Binder substitutions against a putative bacterial signal-transduction protein

The target is a putative signal-transduction protein from Gammaproteobacteria, or possibly one domain of it: MSKVQDIFQREFPRLQQDDTIVQAVQQLRQFNLTGAPVFDKDNNLVGYLSEQDCLAAMLHASYFCSLHNTIAQVMSKKVVTVLTSDSVVDSAVIFTSLHLHQLPVLENGVVVGVLNRGQVVRALEASLGDCFGGERAA

The starting design is a 76-residue minibinder: SNETIEEAVERVKRTGEPVEIEIIKDGEPYRIYIEKLPSGKYPMSMTRVKTGEQISPDVTKASDLLKDLNELIAEN

Computed backbone of the complex, before any changes:
Amino acid sequence: MSKVQDIFQREFPRLQQDDTIVQAVQQLRQFNLTGAPVFDKDNNLVGYLSEQDCLAAMLHASYFCSLHNTIAQVMSKKVVTVLTSDSVVDSAVIFTSLHLHQLPVLENGVVVGVLNRGQVVRALEASLGDCFGGERAA
Amino acid sequence: SNETIEEAVERVKRTGEPVEIEIIKDGEPYRIYIEKLPSGKYPMSMTRVKTGEQISPDVTKASDLLKDLNELIAEN
């Protein structure tokens, strides 16, 4: 059975909780990602920020004509994570159950990368190809 | 369903089947979803029924499931 360690992405922006939302959007665009984990100054994982979180804050700021929010004020403080040793199947169920798009990947308490939903889809597609090898797919 | 949070937690642990119940908080309906992973961890979430907004999804272990659900409900 495939494990997270076999498919996760090591490159991701390390967002800092005291940075502005504008800085976060620029980093997400640079990495072509829709979200990223957020860290404090001691490099602890403290949150998760998505493009949707950014959009909500930017829309709110339009009403007040100012965008002073830090990432910390907008981010999700409860972060769903997976371990490098976790199964891809567990991760797939997490994505579908919780409607998530990305999971920070931990090894020995440290964020070593991100697992994107698309990577899990591709891993499952490969597994299904083994089951349907030589037969028409439904 | 008239199932309590505690009963829903017991049922998901016992059956391994996903559980979904509706609660009322501050006069507003919310949907609680709990599932058991093959690994024995439990994804859980709370959804505001009127908007479909998912609130503070989490994955927890069996021993913390009831506590974490109650905290999720109390915080939101």

The target site comprises Val89, Asp90, Val93, Ile94, Ser97 and Leu98 in helices, and Lys78, Val80, Thr81, Leu83, Asp86, His99 and Leu100 in loops. Below, residues numbered 78 and above are the target's, and lower numbers are the binder's. All structures and binding changes are computed, and none has been checked by measurement.

Should Leu37→His with Pro38→Leu be avoided? Result: Yes, predicted binding drops sharply from the starting design. In a binder loop, Leu37 lies against Asp90, Val93 and Ile94, while Pro38 only grazes the target. The variant has no reliable placement, perhaps because polar histidine suits that largely hydrophobic patch poorly, or because the loop needs proline's stiffness.

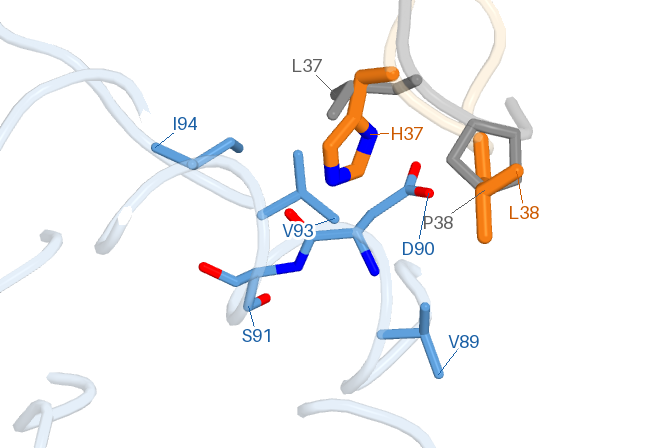
Leu37→His and Pro38→Leu, overlaid on the earlier pose near Asp90, Val93 and Ile94, with old side chains gray, new ones orange and target residues blue. The close-ups each come from a single predicted structure, whose polar contacts are dashed; the text counts only contacts that most of the models share.

Does Glu35→Asn with Glu75→Asp impair binding? Result: No, modelled binding improves greatly, and this becomes the running best. In the loop, Asn35 keeps glutamate's hydrogen bond to Ser97 but leaves Val93. In the second helix, Asp75 loses the salt bridge to Lys78. Lost contacts do not explain a gain, though removing a charge beside hydrophobic Val93 may help.

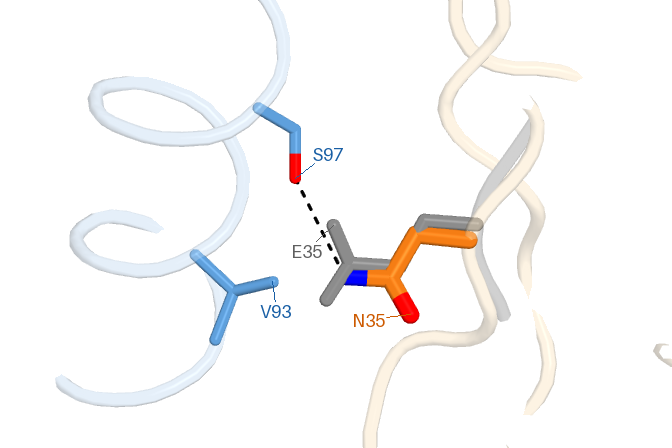
Glu35→Asn beside Val93 and Ser97.

What's the binding verdict on Pro43→Lys with Asp58→Ile? Result: Unfavorable, with much weaker binding predicted. Pro43, on the third strand, rests on Ser97 and Leu98, and Asp58, on the fourth, forms a salt bridge with Lys78. No trustworthy pose remains. A long, charged lysine may fit badly against Leu98, but the lost bridge could also matter.

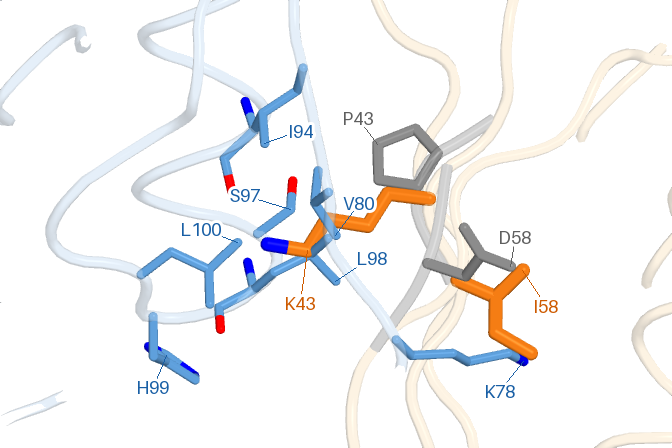
Pro43→Lys and Asp58→Ile, overlaid on the earlier pose near Lys78, Ser97 and Leu98.

Does the Pro43→His, Gln54→His variant show enhanced affinity over the running best? Result: No, computed affinity is greatly diminished, and the pose is uncertain. Besides replacing Pro43, it removes fourth-strand Gln54, which touches Leu98 and hydrogen-bonds to its backbone. Rigid histidine rings may reproduce neither proline's compact fit nor glutamine's reach.

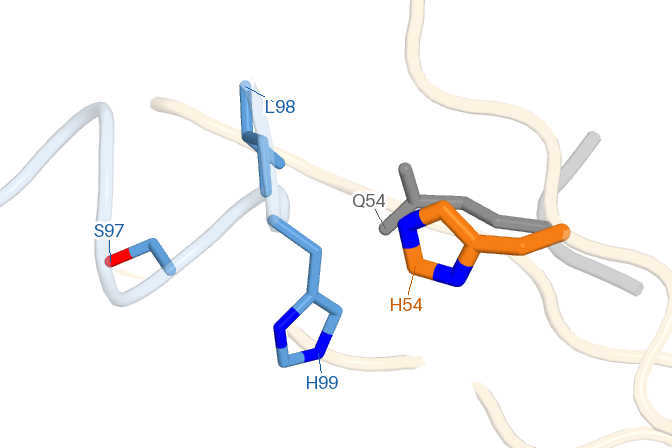
Gln54→His, overlaid on the earlier pose near Ser97, Leu98 and His99.

If Pro57→Ile and Asp75→Glu went in, would the complex be more or less stable? Result: More stable in the prediction, giving a new running best. On the fourth strand, Pro57 touches only Leu98, whereas Ile57 spans hydrophobic Val80, Leu98 and Leu100. Glu75 restores the bridge to Lys78, so either substitution could contribute. Nearby, Val59 gains contact with Val80, and Gln54 stops packing on Leu98.

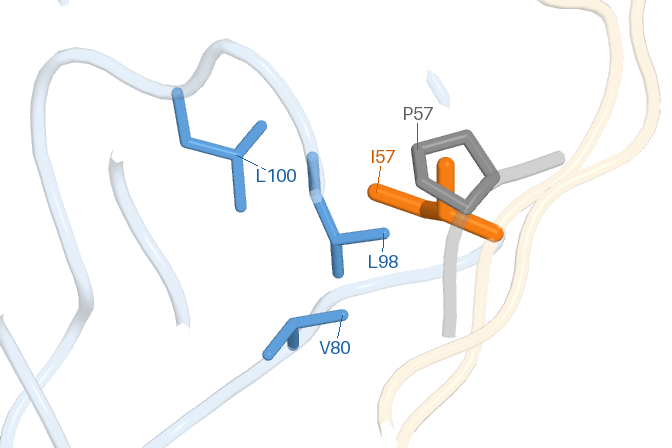
Pro57→Ile among Val80, Leu98 and Leu100.

I hope you don't mind my asking, but does Tyr33→Ser with Asn35→Glu reduce the binder's hold? Result: Yes, the expected hold is much reduced. Tyr33, on the second strand, leans on Ser97; little serine loses that contact, as does Pro43, although Gln54 settles back against Leu98. Glu35 still hydrogen-bonds to Ser97, so the missing ring or the returning charge may be responsible.

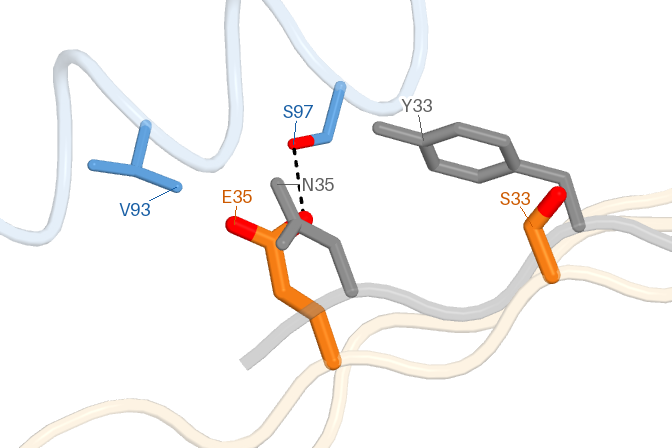
Asn35→Glu and Tyr33→Ser near Val93 and Ser97.

Should Asp58→Leu with Asp68→Asn be avoided? Result: Not necessarily; the pair is predicted to be neutral and is not kept. Asp58 now only brushes Val80 and Leu98, and leucine does the same. Position 68, in the second helix, has no lasting target contact with either side chain.

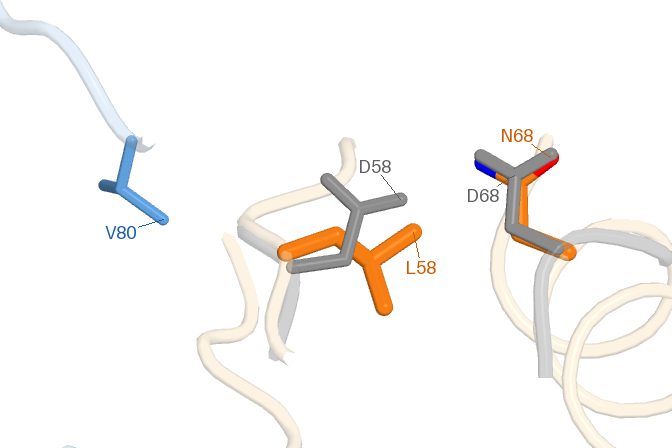
Asp58→Leu and Asp68→Asn, with Val80 shown.

Does Pro38→Trp with Ile57→Leu impair binding? Result: Yes, modelled binding is weaker. Trp38 adds a backbone hydrogen bond to Asp90, but Leu57 keeps only Leu98, losing Val80 and Leu100. Isoleucine's branching may fit this strand better, although the bulky tryptophan could also carry a cost.

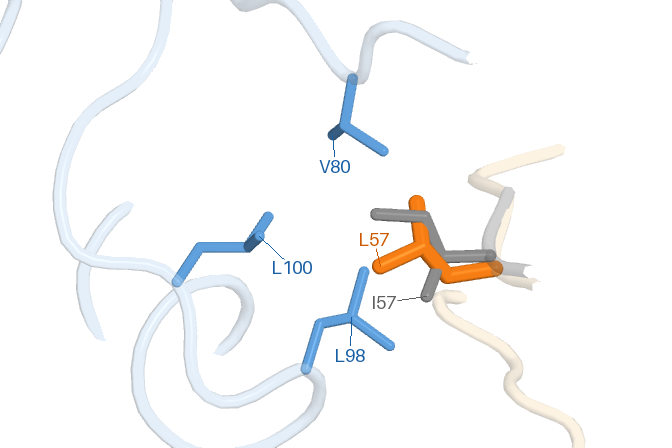
Ile57→Leu near Val80, Leu98 and Leu100.

What's the verdict on Leu37→Phe with Gln54→Glu? Result: Unfavorable, with far weaker computed binding and no dependable pose. Phenylalanine is hydrophobic but may be too large for leucine's place against Val93 and Ile94. Glutamate lacks glutamine's hydrogen-bond donor, which could cost the link to the Leu98 backbone.

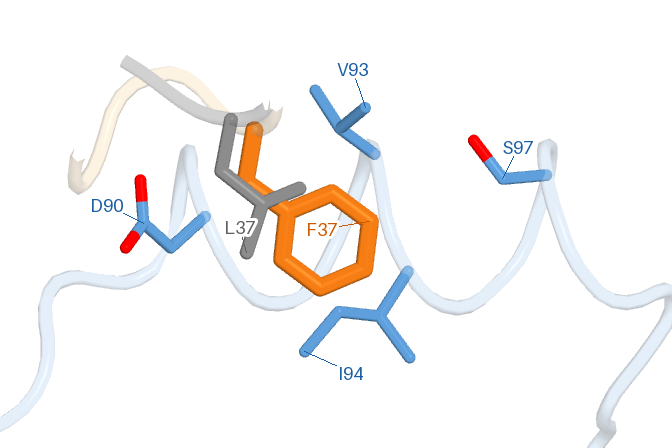
Leu37→Phe, overlaid on the earlier pose near Asp90, Val93 and Ile94.

Does the Lys25→Ile, Asp58→Leu variant show enhanced affinity? Result: Yes, predicted affinity is enhanced, and it becomes the running best. Position 25, on the first strand, makes no persistent target contact before or after, but Leu58 now packs against hydrophobic Ile94. The fourth strand's contacts shift: Ser56 meets Leu98, while Ile55 and Ile57 meet Lys78, the latter leaving Val80, Leu98 and Leu100. Since Asp58→Leu was neutral alongside Asp68→Asn, its benefit may depend on its partner.

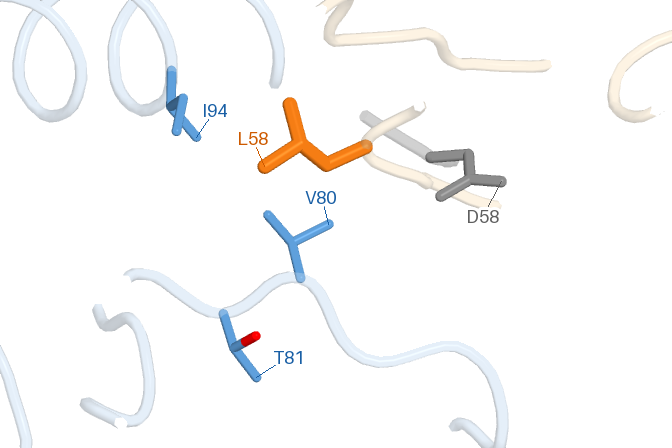
Asp58→Leu near Val80, Thr81 and Ile94.

With Lys41→Glu and Ile57→Lys, would the complex be more or less stable? Result: Much less stable by prediction, with no convincing placement. Lys41, in the loop, forms a salt bridge with Asp86, and Ile57 lies along Lys78. Both substitutions would bring like charges together, so repulsion is a plausible cause.

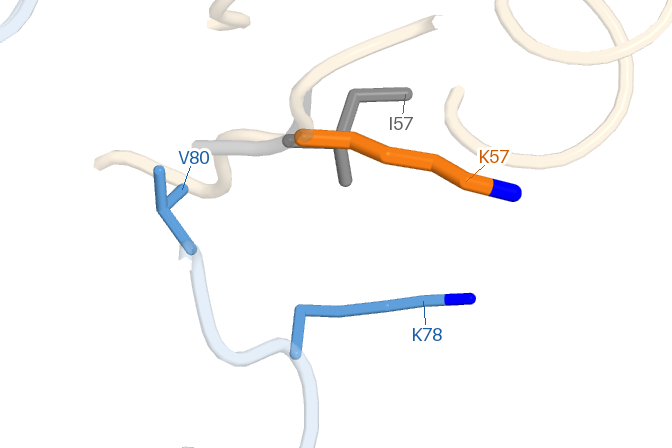
Ile57→Lys, overlaid on the earlier pose near Lys78 and Val80.

May I ask whether Tyr33→Met with Leu58→Ala loosens the hold? Result: Yes, the modelled hold is far looser. Met33 still touches Ser97, but short Ala58 cannot reach Ile94. The contacts of Ile55, Ser56 and Ile57 also revert to their earlier pattern. Leucine may anchor the shifted strand, though methionine may also be a poor stand-in for tyrosine.

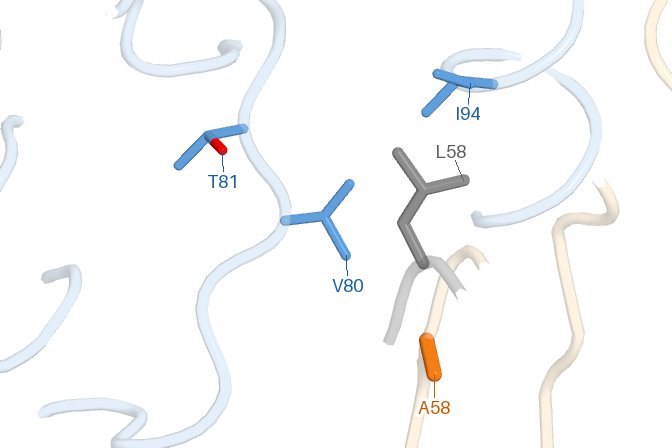
Leu58→Ala near Val80, Thr81 and Ile94.

Should Leu37→Phe with Lys41→Gln be avoided? Result: Yes, predicted binding falls steeply, and the binder cannot be placed with confidence. Neutral glutamine cannot form lysine's salt bridge with Asp86, and phenylalanine may again crowd Val93 and Ile94.

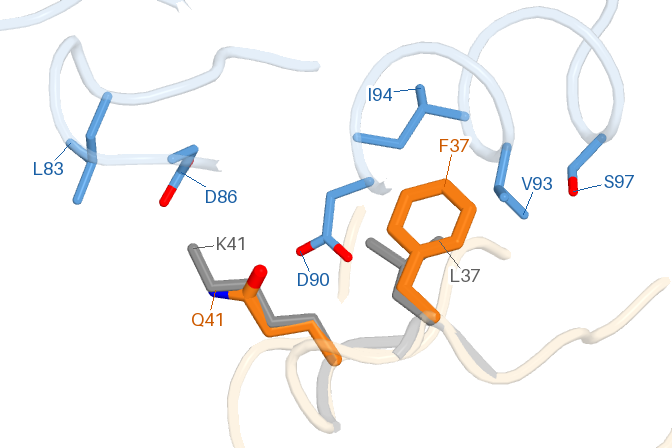
Leu37→Phe and Lys41→Gln, overlaid on the earlier pose near Asp86, Val93 and Ile94.

Does Ser39→Asp with Ser56→Leu impair binding? Result: Yes, severely in the computation, leaving no reliable pose. Ser39, in the loop, hydrogen-bonds to Asp90 through both side chain and backbone, and aspartate would set one negative charge against another. Leucine may also be too big where Ser56 meets Leu98.

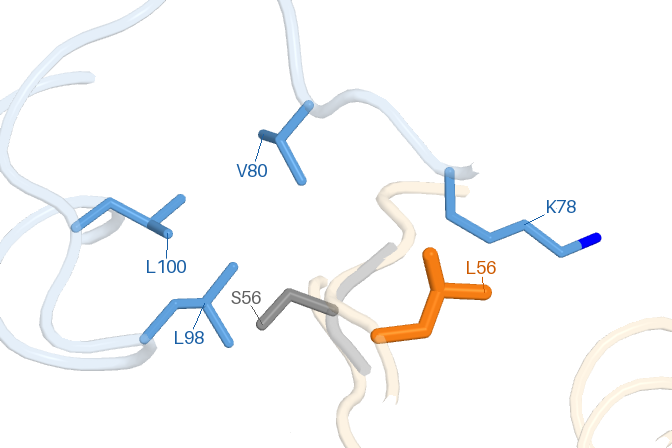
Ser56→Leu, overlaid on the earlier pose near Val80, Leu98 and Leu100.

What's the verdict on Asn35→Ser with Ser45→Trp? Result: Unfavorable, with far weaker binding expected and the pose in doubt. Serine may be too short to keep Asn35's hydrogen bond to Ser97. Ser45, on the third strand, just skims Leu98, and there may be no room for tryptophan.

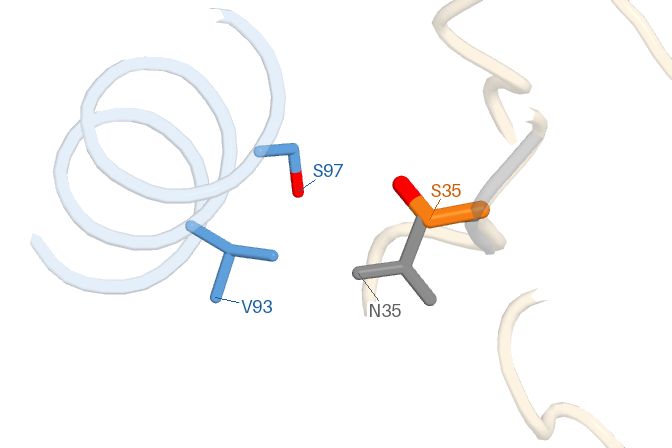
Asn35→Ser, overlaid on the earlier pose near Val93 and Ser97.

Does the Ile55→Tyr, Ser56→Tyr variant show enhanced affinity? Result: No, predicted affinity is greatly diminished. Tyr56 reaches Leu100 as well as Leu98, but Tyr55 loses Lys78, and Gln54 loses its hydrogen bond to the Leu98 backbone. The large rings may unseat the strand, outweighing the added packing.

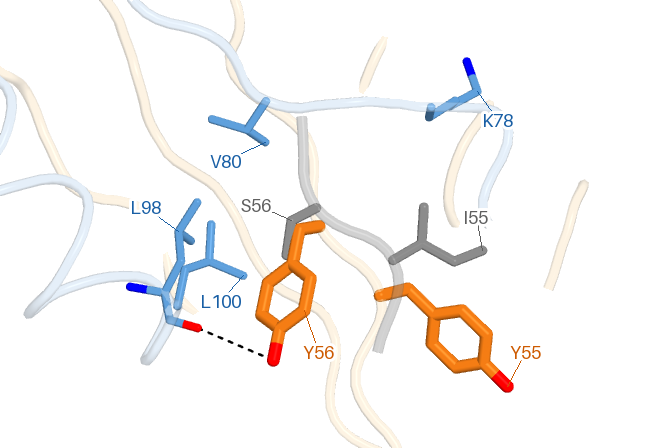
Ser56→Tyr and Ile55→Tyr near Lys78, Leu98 and Leu100.

Would Leu37→Trp with Met44→Ile make the complex more or less stable? Result: Much less stable as modelled, with no credible pose. Met44, on the third strand, hardly meets Leu98, though changing it could disturb the fold. Tryptophan, like histidine and phenylalanine, puts a ring where Leu37 meets Asp90, Val93 and Ile94, suggesting a shared problem of shape.

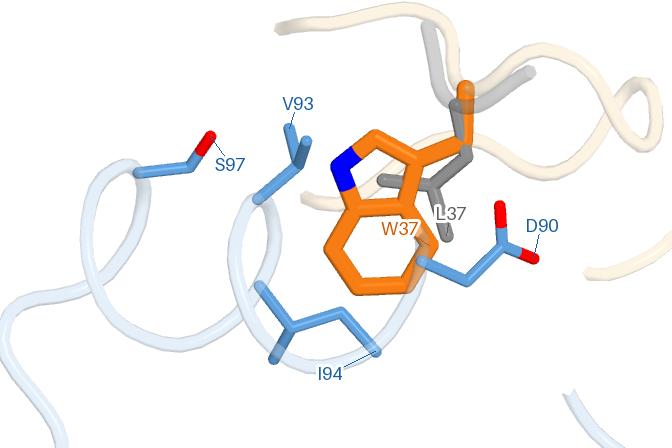
Leu37→Trp, overlaid on the earlier pose near Asp90, Val93 and Ile94.

If you don't mind the question, does Tyr33→Ser with Leu58→Ile reduce the hold? Result: Yes, the predicted hold is greatly reduced. Ile58 keeps Ile94 and adds Val80, but Ser33 scarcely reaches Ser97. Pro43 also leaves Ser97, and Asn35 trades its hydrogen bond there for simple contact. This points to the loss of tyrosine, without isolating it.

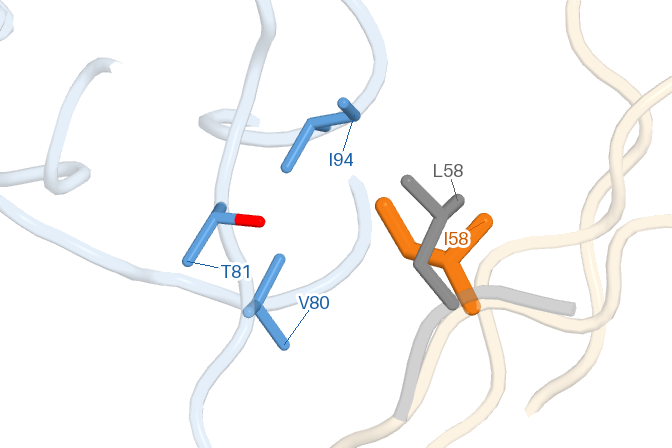
Leu58→Ile near Val80, Thr81 and Ile94.

The best design overall carries Lys25→Ile, Glu35→Asn, Pro57→Ile and Asp58→Leu, with Glu75 restored. It has a confidently modelled interface and is predicted to bind far better than the start: SNETIEEAVERVKRTGEPVEIEIIIDGEPYRIYINKLPSGKYPMSMTRVKTGEQISILVTKASDLLKDLNELIAEN

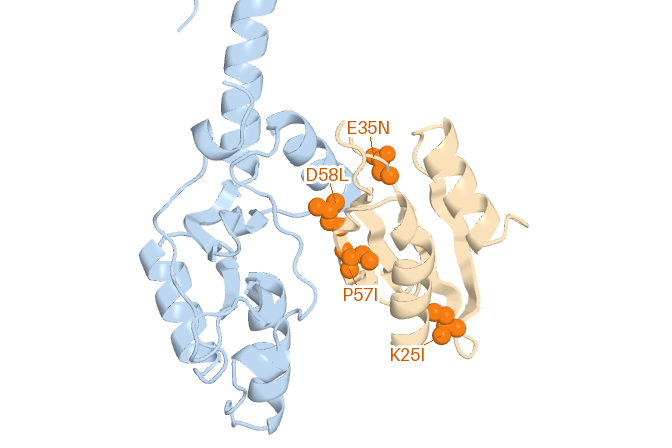
The final complex, with the target pale blue, the binder pale orange and side chains that differ from the start as orange spheres.

What does this target want from a binder? Because the substitutions come in pairs, individual preferences remain inferences. The predictions favor medium-sized aliphatic side chains on its hydrophobic helical face: Leu37 against Val93 and Ile94, and Leu58 against Ile94. Around Ser97 and Leu98, they favor aromatic Tyr33, compact Pro43 and small Ser56, with the neutral amides Asn35 and Gln54 supplying hydrogen bonds.

The target's charged residues appear to want complementary partners: a hydrogen-bond donor, Ser39, for Asp90; positive Lys41 for Asp86; and negative Glu75 for Lys78, along which Ile55 and Ile57 also pack. The predictions discourage rings at binder position 37, bulky additions at 45, 55 and 56, shrinking 33 or 58, replacing Pro43, and placing like charges opposite Lys78, Asp86 or Asp90.